Client: The target's chain runs out just past a glutamate, the last acidic residue before its end. It carries a negative charge at the edge of a strand. What is this protein, and what meets that glutamate?

Consultant: It is the Beta-mannosidase Ig-fold domain-containing protein from Novipirellula artificiosorum, possibly one domain of it. The binder is a nanobody, which reaches its target mainly through three loops, CDR1 to CDR3. Every structure and every outcome here is computed by modelling the interface; none is measured at the bench.

Target: MDVHHRPTLKVMFVEDGIQISTDNFARQVTLEVPGGSGTVFEDNYFDLVPGTSRTIRLIHATKGNTVRVSAVSAEPVEVEIP

Starting binder: DVQLVESGGGLVHPGGSLRLSCAASGRTFSYYEMGWFRQAPGKDREFVAAIGQFSGRTYYADSVQGRFTISRDNDKNSVYLQMNSLKPEDTAVYYCAARRFVAPRFRADDFDYWGRGTQVTVSS

Backbone model:
């Protein structure tokens, strides 16, 4: 019986933005700044397959704010904006 | 790309305290999520505490919550583990570890850089 494993997101800041990868199919990857306004993500609400990554640029990012990255059935990951 | 060196281990009586330090070398220390793991003889490494990138949220294993405090000093490229109310069960080699990415869990396999370890012995 084939059982779908929950995806585990890996997130890091790189020079160009937030790089996101996954060890299993991640549906509807979502980026947000809790309580923040004015921050715009280059892309959002996308699917991510294992073996690939996406780098998402941030516009109007405020140093010290937190980006929360989540997906369906995945535990969210929080990263601080440098 | 980062080298880690632990210090501050030693022998202490139950109920005592120790402060571990981890000095990091290399660039961009503040971009690393840092952790402490420990390994008792014959056992696997187990998670103790972690601190996130930059100003860093802290995380603790249930067995040390309330007794241990992790902190970081990005100007000195250092991470600290204050260990209070030590128990014989805390006896282990303590390792500093680093990873460039953030993930929901603190598995040893997810950390790329490791120190050589420092021995902590809690004994009567």
């Amino acid at each position: 019986m084939d059982v779908h494993h929950r995806p585990t997101l890996k997130v890091m800041f790189v020079e160009d933005g937030i790089q996101i990868s996954t060890d299993n199919f991640a549906r509807q990857v979502t980026l947000e700044v809790p309580g923040g306004s004015g921050t715009v993500f280059e892309d959002n609400y996308f699917d991510l397959v294992p073996g690939t990554s996406r780098t998402i640029r941030l516009i109007h990012a405020t140093k010290g704010n937190t980006v929360r990255v989540s997906a369906v059935s995945a535990e969210p990951v929080e990263v601080e904006i440098p | 790309d980062v080298q880690l060196v632990e210090s501050g281990g030693g022998l202490v009586h139950p109920g005592g305290s120790l402060r571990l330090s981890c000095a990091a070398s290399g660039r961009t220390f503040s971009y690393y999520e840092m952790g402490w793991f420990r390994q008792a003889p014959g056992k696997d490494r187990e998670f103790v505490a972690a601190i996130g990138q930059f100003s860093g949220r802290t995380y603790y294993a249930d067995s040390v919550q309330g007794r241990f405090t992790i902190s970081r000093d990005n100007d000195k490229n250092s991470v600290y583990l204050q260990m209070n109310s030590l128990k014989p069960e805390d006896t282990a080699v303590y390792y500093c570890a680093a990873r460039r990415f953030v993930a929901p869990r603190f598995r040893a396999d997810d950390f790329d850089y490791w120190g050589r370890g420092t021995q902590v012995t809690v004994s009567s």

Numbers simply count along each chain. The glutamate is the target's E80, and the binder's CDR2 meets it: F54 packs against E80 and P82, and S55 hydrogen-bonds to E80. Beside them R57 forms a salt bridge with E78. In CDR1, Y31 lies on P82. In CDR3, R100 reaches M12 and F13, F101 covers K10, V102 pairs with V11 and packs on V77 and V79, P104 rests on T8, E75 and V77, and R105 forms a salt bridge with E75.

Client: Start in CDR2 with G56A and R57V. G56 only grazes E80, while R57 holds that salt bridge with E78. If these swaps were the only difference from the working design, would predicted binding stay the same?

Consultant: No, it is predicted to decrease, so the starting binder remains the working design. Neither A56 nor V57 keeps a steady contact with the target. Valine has no charge to offer E78, which probably contributes.

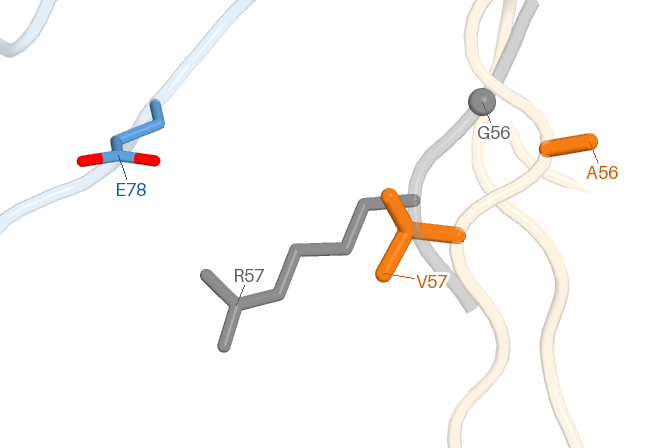
G56A and R57V near the target's E78, with old side chains gray, new ones orange and target residues blue. Only one of the repeated predictions is pictured each time, with dashes for its possible hydrogen bonds; the text follows the consensus of the predictions, so the two can differ.

Client: The next mutant pairs Y31N in CDR1 with V102M in CDR3. Y31 packs on P82; V102 pairs backbone to backbone with V11 and packs on V77 and V79. What do the swaps do to predicted binding?

Consultant: They impair it badly in the model, and the working design stands. The binder no longer settles into a placement worth trusting, so there are no new contacts to read. Asparagine is small and polar where tyrosine offered an aromatic ring, a plausible part of the loss.

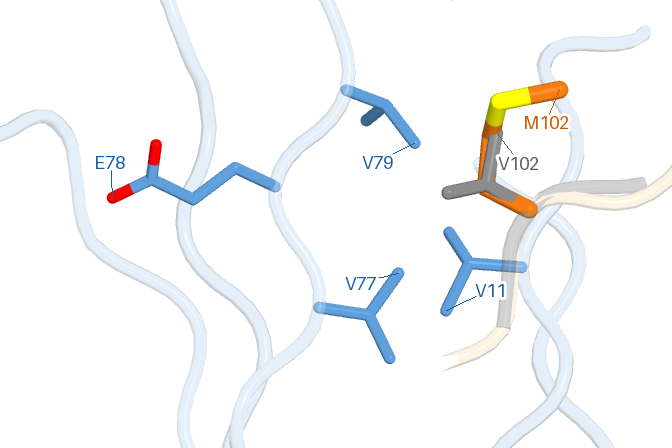
V102M beside the target's V11, V77, E78 and V79.

Client: Now Q53E with S55N, both in CDR2. Q53 brushes V79 and E80, and S55 bonds to E80 through both its backbone and its side chain. Suppose the working design acquires both: which way would predicted binding move?

Consultant: Downward, most likely, and by a large margin; the working design is unchanged. Again the model offers no dependable arrangement. Q53E brings a negative charge towards a target edge that already holds E78 and E80, so repulsion is a reasonable suspicion.

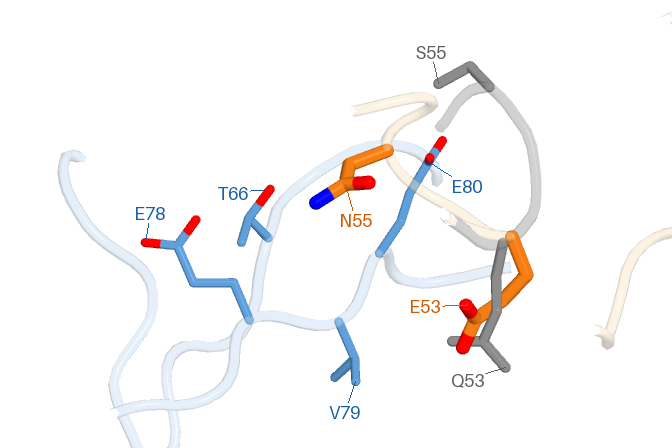
Q53E and S55N laid onto the earlier design's pose, near the target's T66, E78, V79 and E80.

Client: True or false: G56T plus R105L strengthens predicted binding? G56 lightly touches E80, and R105, in CDR3, has its salt bridge with E75.

Consultant: False; predicted binding gets much weaker, and the working design is kept. The new placement is too uncertain to interpret. Leucine cannot replace arginine's charge opposite E75, which may be one cause, though G56T changes too.

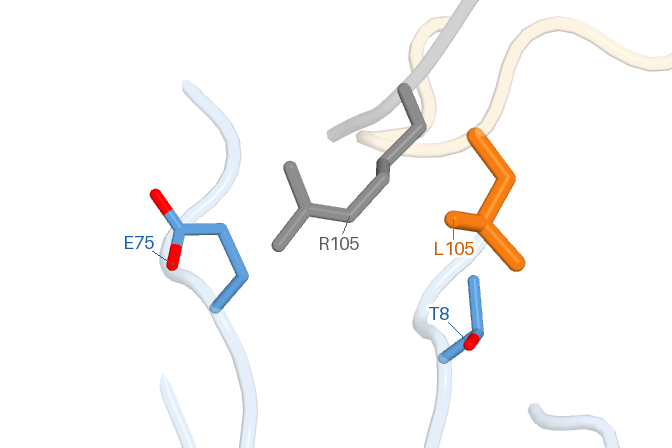
R105L beside the target's T8 and E75.

Client: Q53N and R100H come together next. Q53 skims V79 and E80. R100 packs on M12, and its side chain hydrogen-bonds to the backbone of F13. Tighter or looser, by prediction?

Consultant: Looser, by a wide margin, so nothing carries forward. No reliable contacts emerge. Asparagine is one carbon shorter than glutamine and may reach E80 less well, but the pair can't be split.

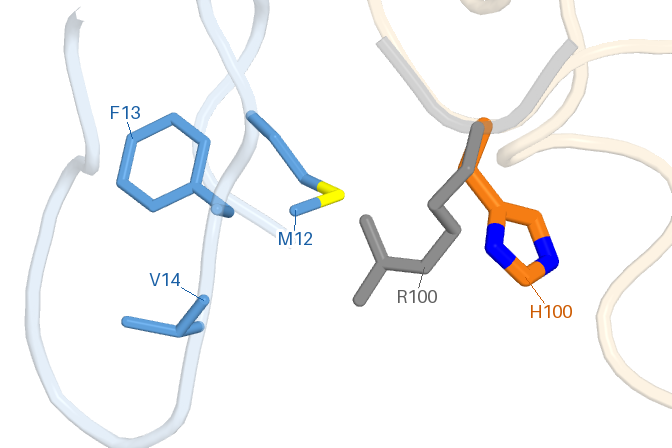
R100H near the target's M12, F13 and V14.

Client: A triple mutant: Y31F, F54S and R100K. Y31 sits on P82, F54 on E80 and P82, and R100 on M12 with its bond to F13. With only these changed, would predicted binding hold steady?

Consultant: No, it is predicted to fall sharply, and the working design stays put. The model finds no pose it can stand behind. R100K preserves the positive charge and Y31F the aromatic ring, so no single cause stands out.

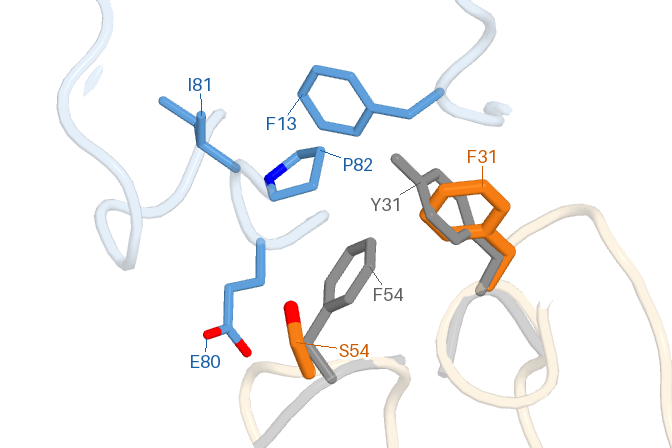
Y31F and F54S laid onto the earlier design's pose, near the target's F13, E80, I81 and P82.

Client: Explain what S55G with R57K does. S55 has its two kinds of bond to E80, and R57 its salt bridge with E78.

Consultant: It impairs predicted binding, plainly rather than drastically, and is not adopted. K57 keeps the salt bridge, but G55 has no steady contact. Glycine has no side chain to replace serine's bond to E80, the likeliest visible reason.

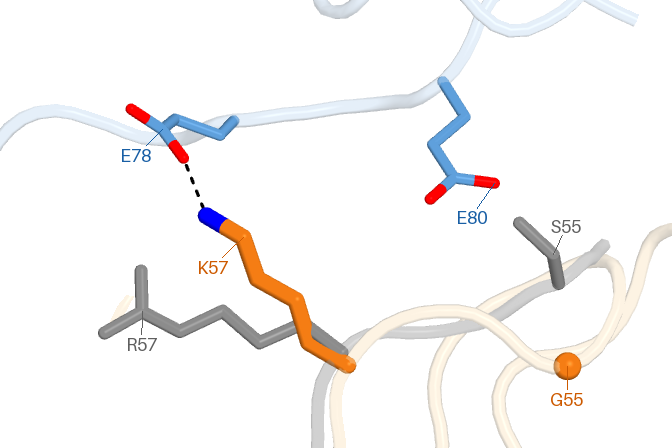
S55G and R57K beside the target's E78 and E80.

Client: Then F54A with G56R. That gives up a phenylalanine lying on E80 and P82, and puts arginine where a glycine just touches E80. If the working design takes both, where does predicted binding go?

Consultant: Upward, most likely, and by a lot. This mutant becomes the working design. A54 and R56 each pack on G64 and E80, and each makes a backbone hydrogen bond to E80. Q53 gains two bonds with E80, and Y31 now reaches V14, while S55 loses its side-chain bond. Arginine's positive charge plausibly suits E80, though the two swaps can't be credited separately.

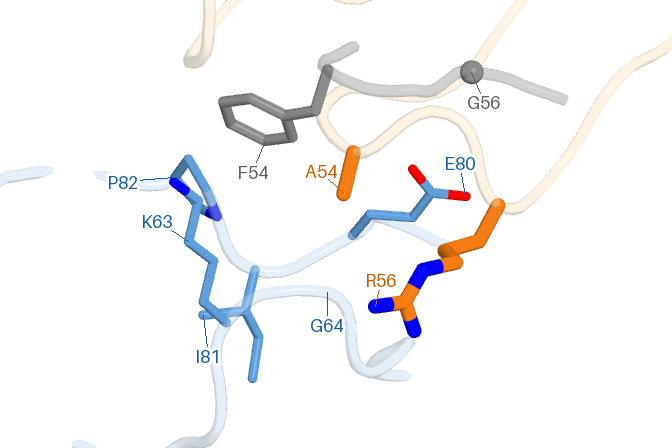
F54A and G56R around the target's K63, G64, E80, I81 and P82.

Client: True or false: G52R with A54G strengthens predicted binding further? G52 barely reaches E80; A54 packs on G64 and E80 and bonds to E80.

Consultant: False; it is predicted to become far weaker, so A54 and G52 stay. R52 merely grazes E78 and G54 merely grazes E80. Q53 loses both its bonds to E80, and R56 its packing on G64. A bulky arginine at 52 may disturb the loop.

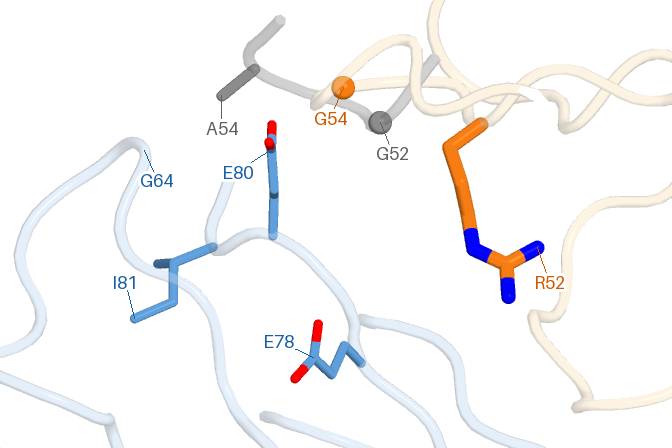
G52R and A54G near the target's G64, E78, E80 and I81.

Client: Y31M with A54G, then. Y31 now packs on F13, V14 and P82, and A54 has the contacts just described. Tighter or looser?

Consultant: Looser, according to the prediction, by a plain margin; the working design holds. M31 keeps only P82. G54 retains its backbone bond to E80 but not its packing. R56 gains a bond to N65 yet loses its packing on E80, Q53 loses its backbone bond, and R57 no longer packs on E78. Glycine lacks even alanine's small methyl group, which may matter here.

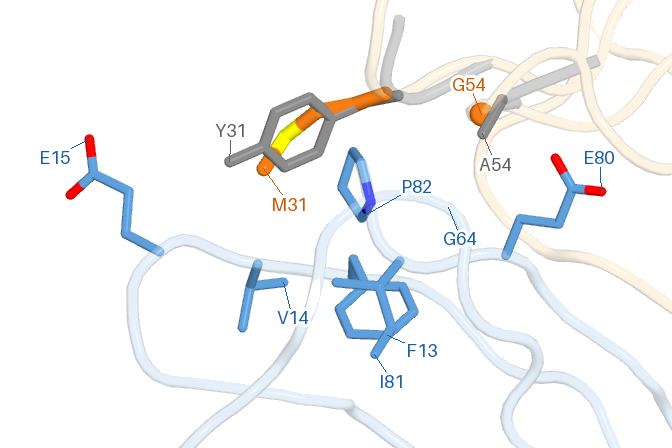
Y31M and A54G near the target's F13, V14, E15, G64, E80, I81 and P82.

Client: S30M and Q53N next. S30, in CDR1, just touches P82. Q53 bonds to E80 twice, once through its own backbone and once from its side chain to E80's backbone. If nothing else changed, would predicted binding remain the same?

Consultant: No, a large decrease is predicted, and neither swap is kept. M30 does gain packing on K63 and P82, but N53 loses its backbone bond. Y31 also loses V14, R56 loses G64, and R57 loses its backbone bond to E80. The shorter asparagine may shift the loop.

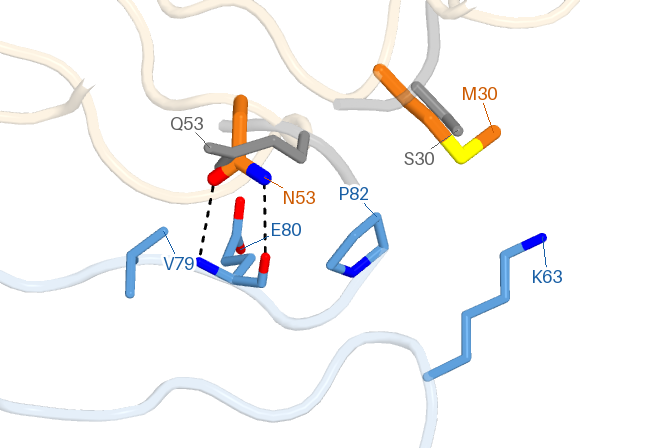
S30M and Q53N near the target's K63, V79, E80 and P82.

Client: What do R57L and A103V do? R57 packs on T66, E78 and E80, with a salt bridge to E78 and a backbone bond to E80. A103, in CDR3, packs on K10.

Consultant: They enhance predicted binding, plainly, and both join the working design. L57 keeps E78, E80 and the backbone bond but gives up the salt bridge. V103 adds T8 to K10. Elsewhere R56 loses packing on E80, F101 on V11 and P104 on T8. Valine's extra bulk may help, but the contacts don't fully explain the gain.

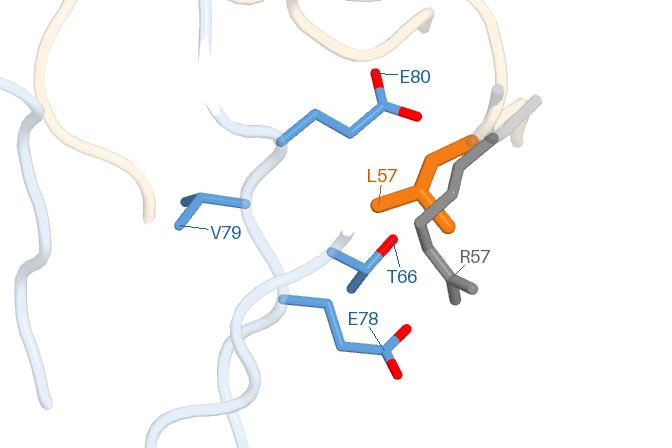
R57L near the target's T66, E78, V79 and E80.

Client: Imagine the working design with G52A, S55G and F101W. G52 barely meets E80, S55 holds E80 by its backbone alone, and F101 packs on K10 and M12. Which way does predicted binding go?

Consultant: Up, most likely, by a plain step, and all three swaps carry forward. W101 covers K10, V11, M12, Q19 and S21. A52 packs on E80, and G55 keeps the backbone bond. L57 lets go of E78. Tryptophan's larger aromatic surface probably helps, though the three arrive together.

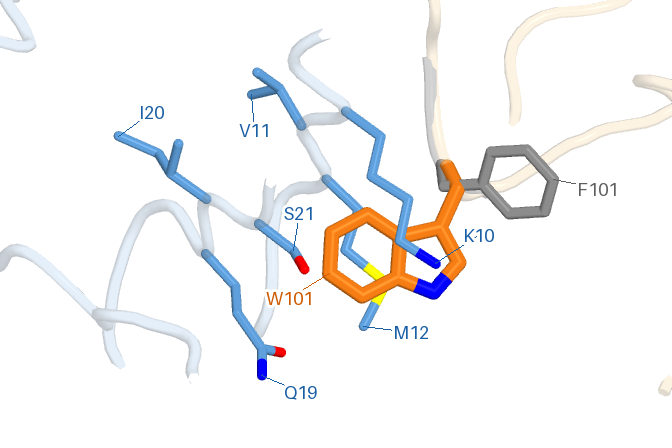
F101W across the target's K10, V11, M12, Q19, I20 and S21.

Client: True or false: Y31W, Q53N and R105T improve predicted binding? Y31 packs on F13, V14 and P82; Q53 packs on E80 and has its two bonds there; R105 now just touches T8.

Consultant: False; it is predicted to weaken, and the working design is unaltered. W31 keeps its neighbours and adds E15, and L57 regains E78. But N53 loses its backbone bond, T105 touches nothing steadily, A54 loses G64, and V103 loses T8. The shorter side chain at 53 is again a suspect, not a proven cause.

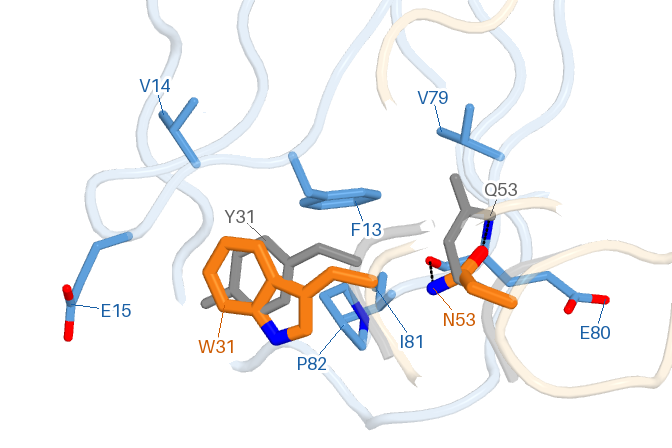
Y31W and Q53N near the target's F13, V14, E15, V79, E80, I81 and P82.

Client: S30A with R56K: S30 grazes P82, while R56 packs on G64, bonds to its backbone, and makes a backbone bond to E80. Tighter or looser?

Consultant: Neither, really; predicted binding is about level, and the working design isn't replaced. A30 still grazes P82. K56 keeps its packing and its backbone bond but loses the side-chain bond to G64. Lysine preserves the positive charge, which may be why little changes.

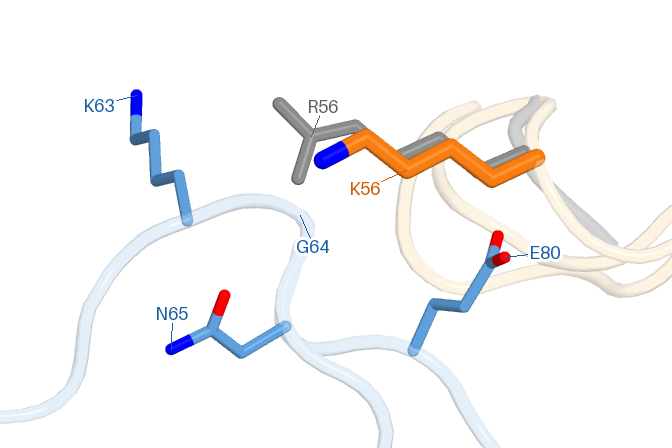
R56K near the target's K63, G64, N65 and E80.

Client: And R56H with R100N? R56 has the contacts just listed; R100 packs on M12 and bonds to F13's backbone. Would predicted binding stay the same with only these changed?

Consultant: Yes, roughly the same is predicted, so the working design is retained. H56 keeps both bonds and its packing on G64, and adds packing on E80. N100 still packs on M12 but loses the F13 bond. Perhaps the contact H56 gains offsets that loss.

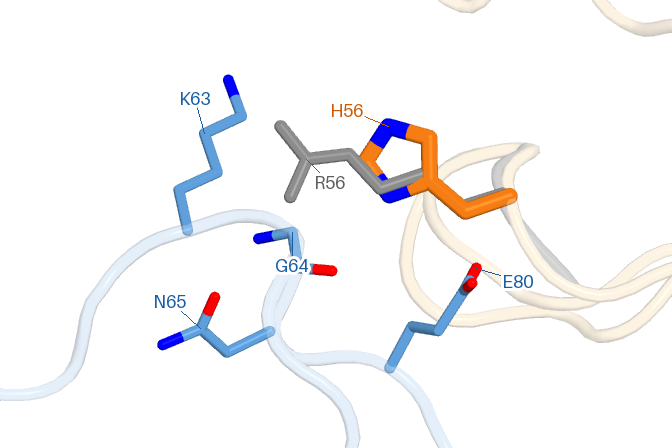
R56H near the target's K63, G64, N65 and E80.

Client: Explain the effect of Y31N, L57F and R100Y. Y31 packs on F13, V14 and P82; L57 packs on E80 and bonds to it by its backbone; R100 holds M12 and F13.

Consultant: Together they impair predicted binding severely, and none is adopted. N31 barely touches F13 and P82. F57 packs on T66 instead of E80, keeping its backbone bond, and Y100 keeps M12 but not the F13 bond. Losing the aromatic ring at 31 likely hurts.

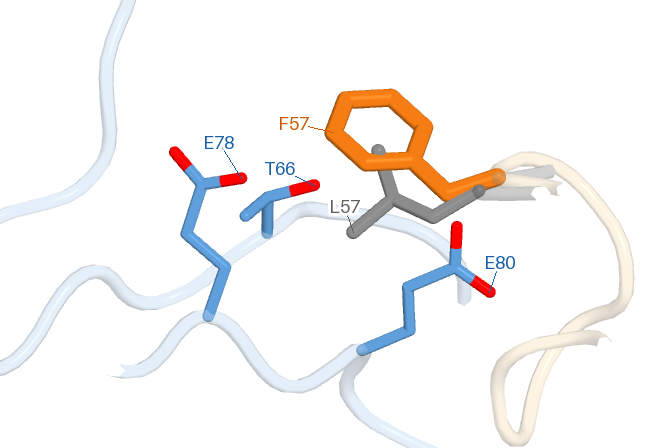
L57F near the target's T66, E78 and E80.

Client: So which design comes out best?

Consultant: The one carrying G52A, F54A, S55G, G56R, R57L, F101W and A103V. It is predicted to bind far better than the starting binder; whether it binds in reality is unknown.

Best design: DVQLVESGGGLVHPGGSLRLSCAASGRTFSYYEMGWFRQAPGKDREFVAAIAQAGRLTYYADSVQGRFTISRDNDKNSVYLQMNSLKPEDTAVYYCAARRWVVPRFRADDFDYWGRGTQVTVSS

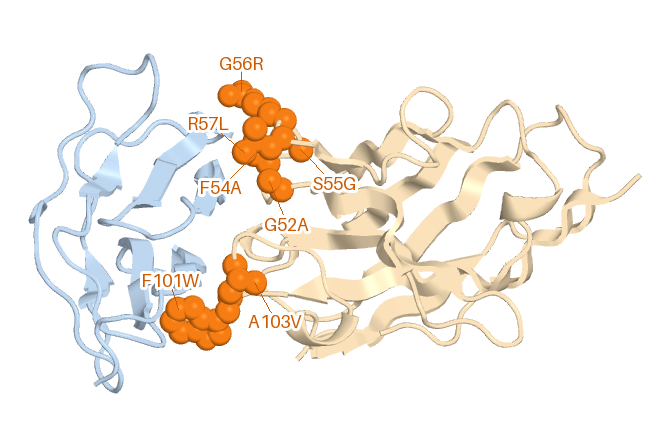
The whole final complex, target pale blue and binder pale orange, with the side chains that differ from the start as orange spheres.

Client: What does this target want from a binder, then?

Consultant: The predictions favor a compact CDR2 along E80 and a greasy CDR3 across the strand from K10 to M12. At 52 and 54, alanine appears in the improved designs; arginine at 52 and glycine at 54 appear only in weaker ones. At 53, keep glutamine: every mutant with asparagine or glutamate there is predicted to be worse. At 56, arginine arrives with the largest gain, and lysine or histidine holds level. At 57, leucine is favored; valine, lysine and phenylalanine all sit in losing combinations.

Position 55 depends on context: glycine accompanies a loss while serine's side chain still bonds to E80, and a gain once that bond is gone.

At 31, tyrosine is the safe choice against F13, V14 and P82, with asparagine faring especially badly. In CDR3, the predictions favor tryptophan at 101 and valine at 103, and keeping valine at 102. Arginine at 100 is sensible but not strictly required, since asparagine holds level alongside R56H. P104 packs on E75 and V77 and is never varied, so its importance is untested.

Avoid adding negative charge beside E78 and E80, and bulk at 52. Hold all of this loosely, because every swap is tried in company and no position is ever isolated.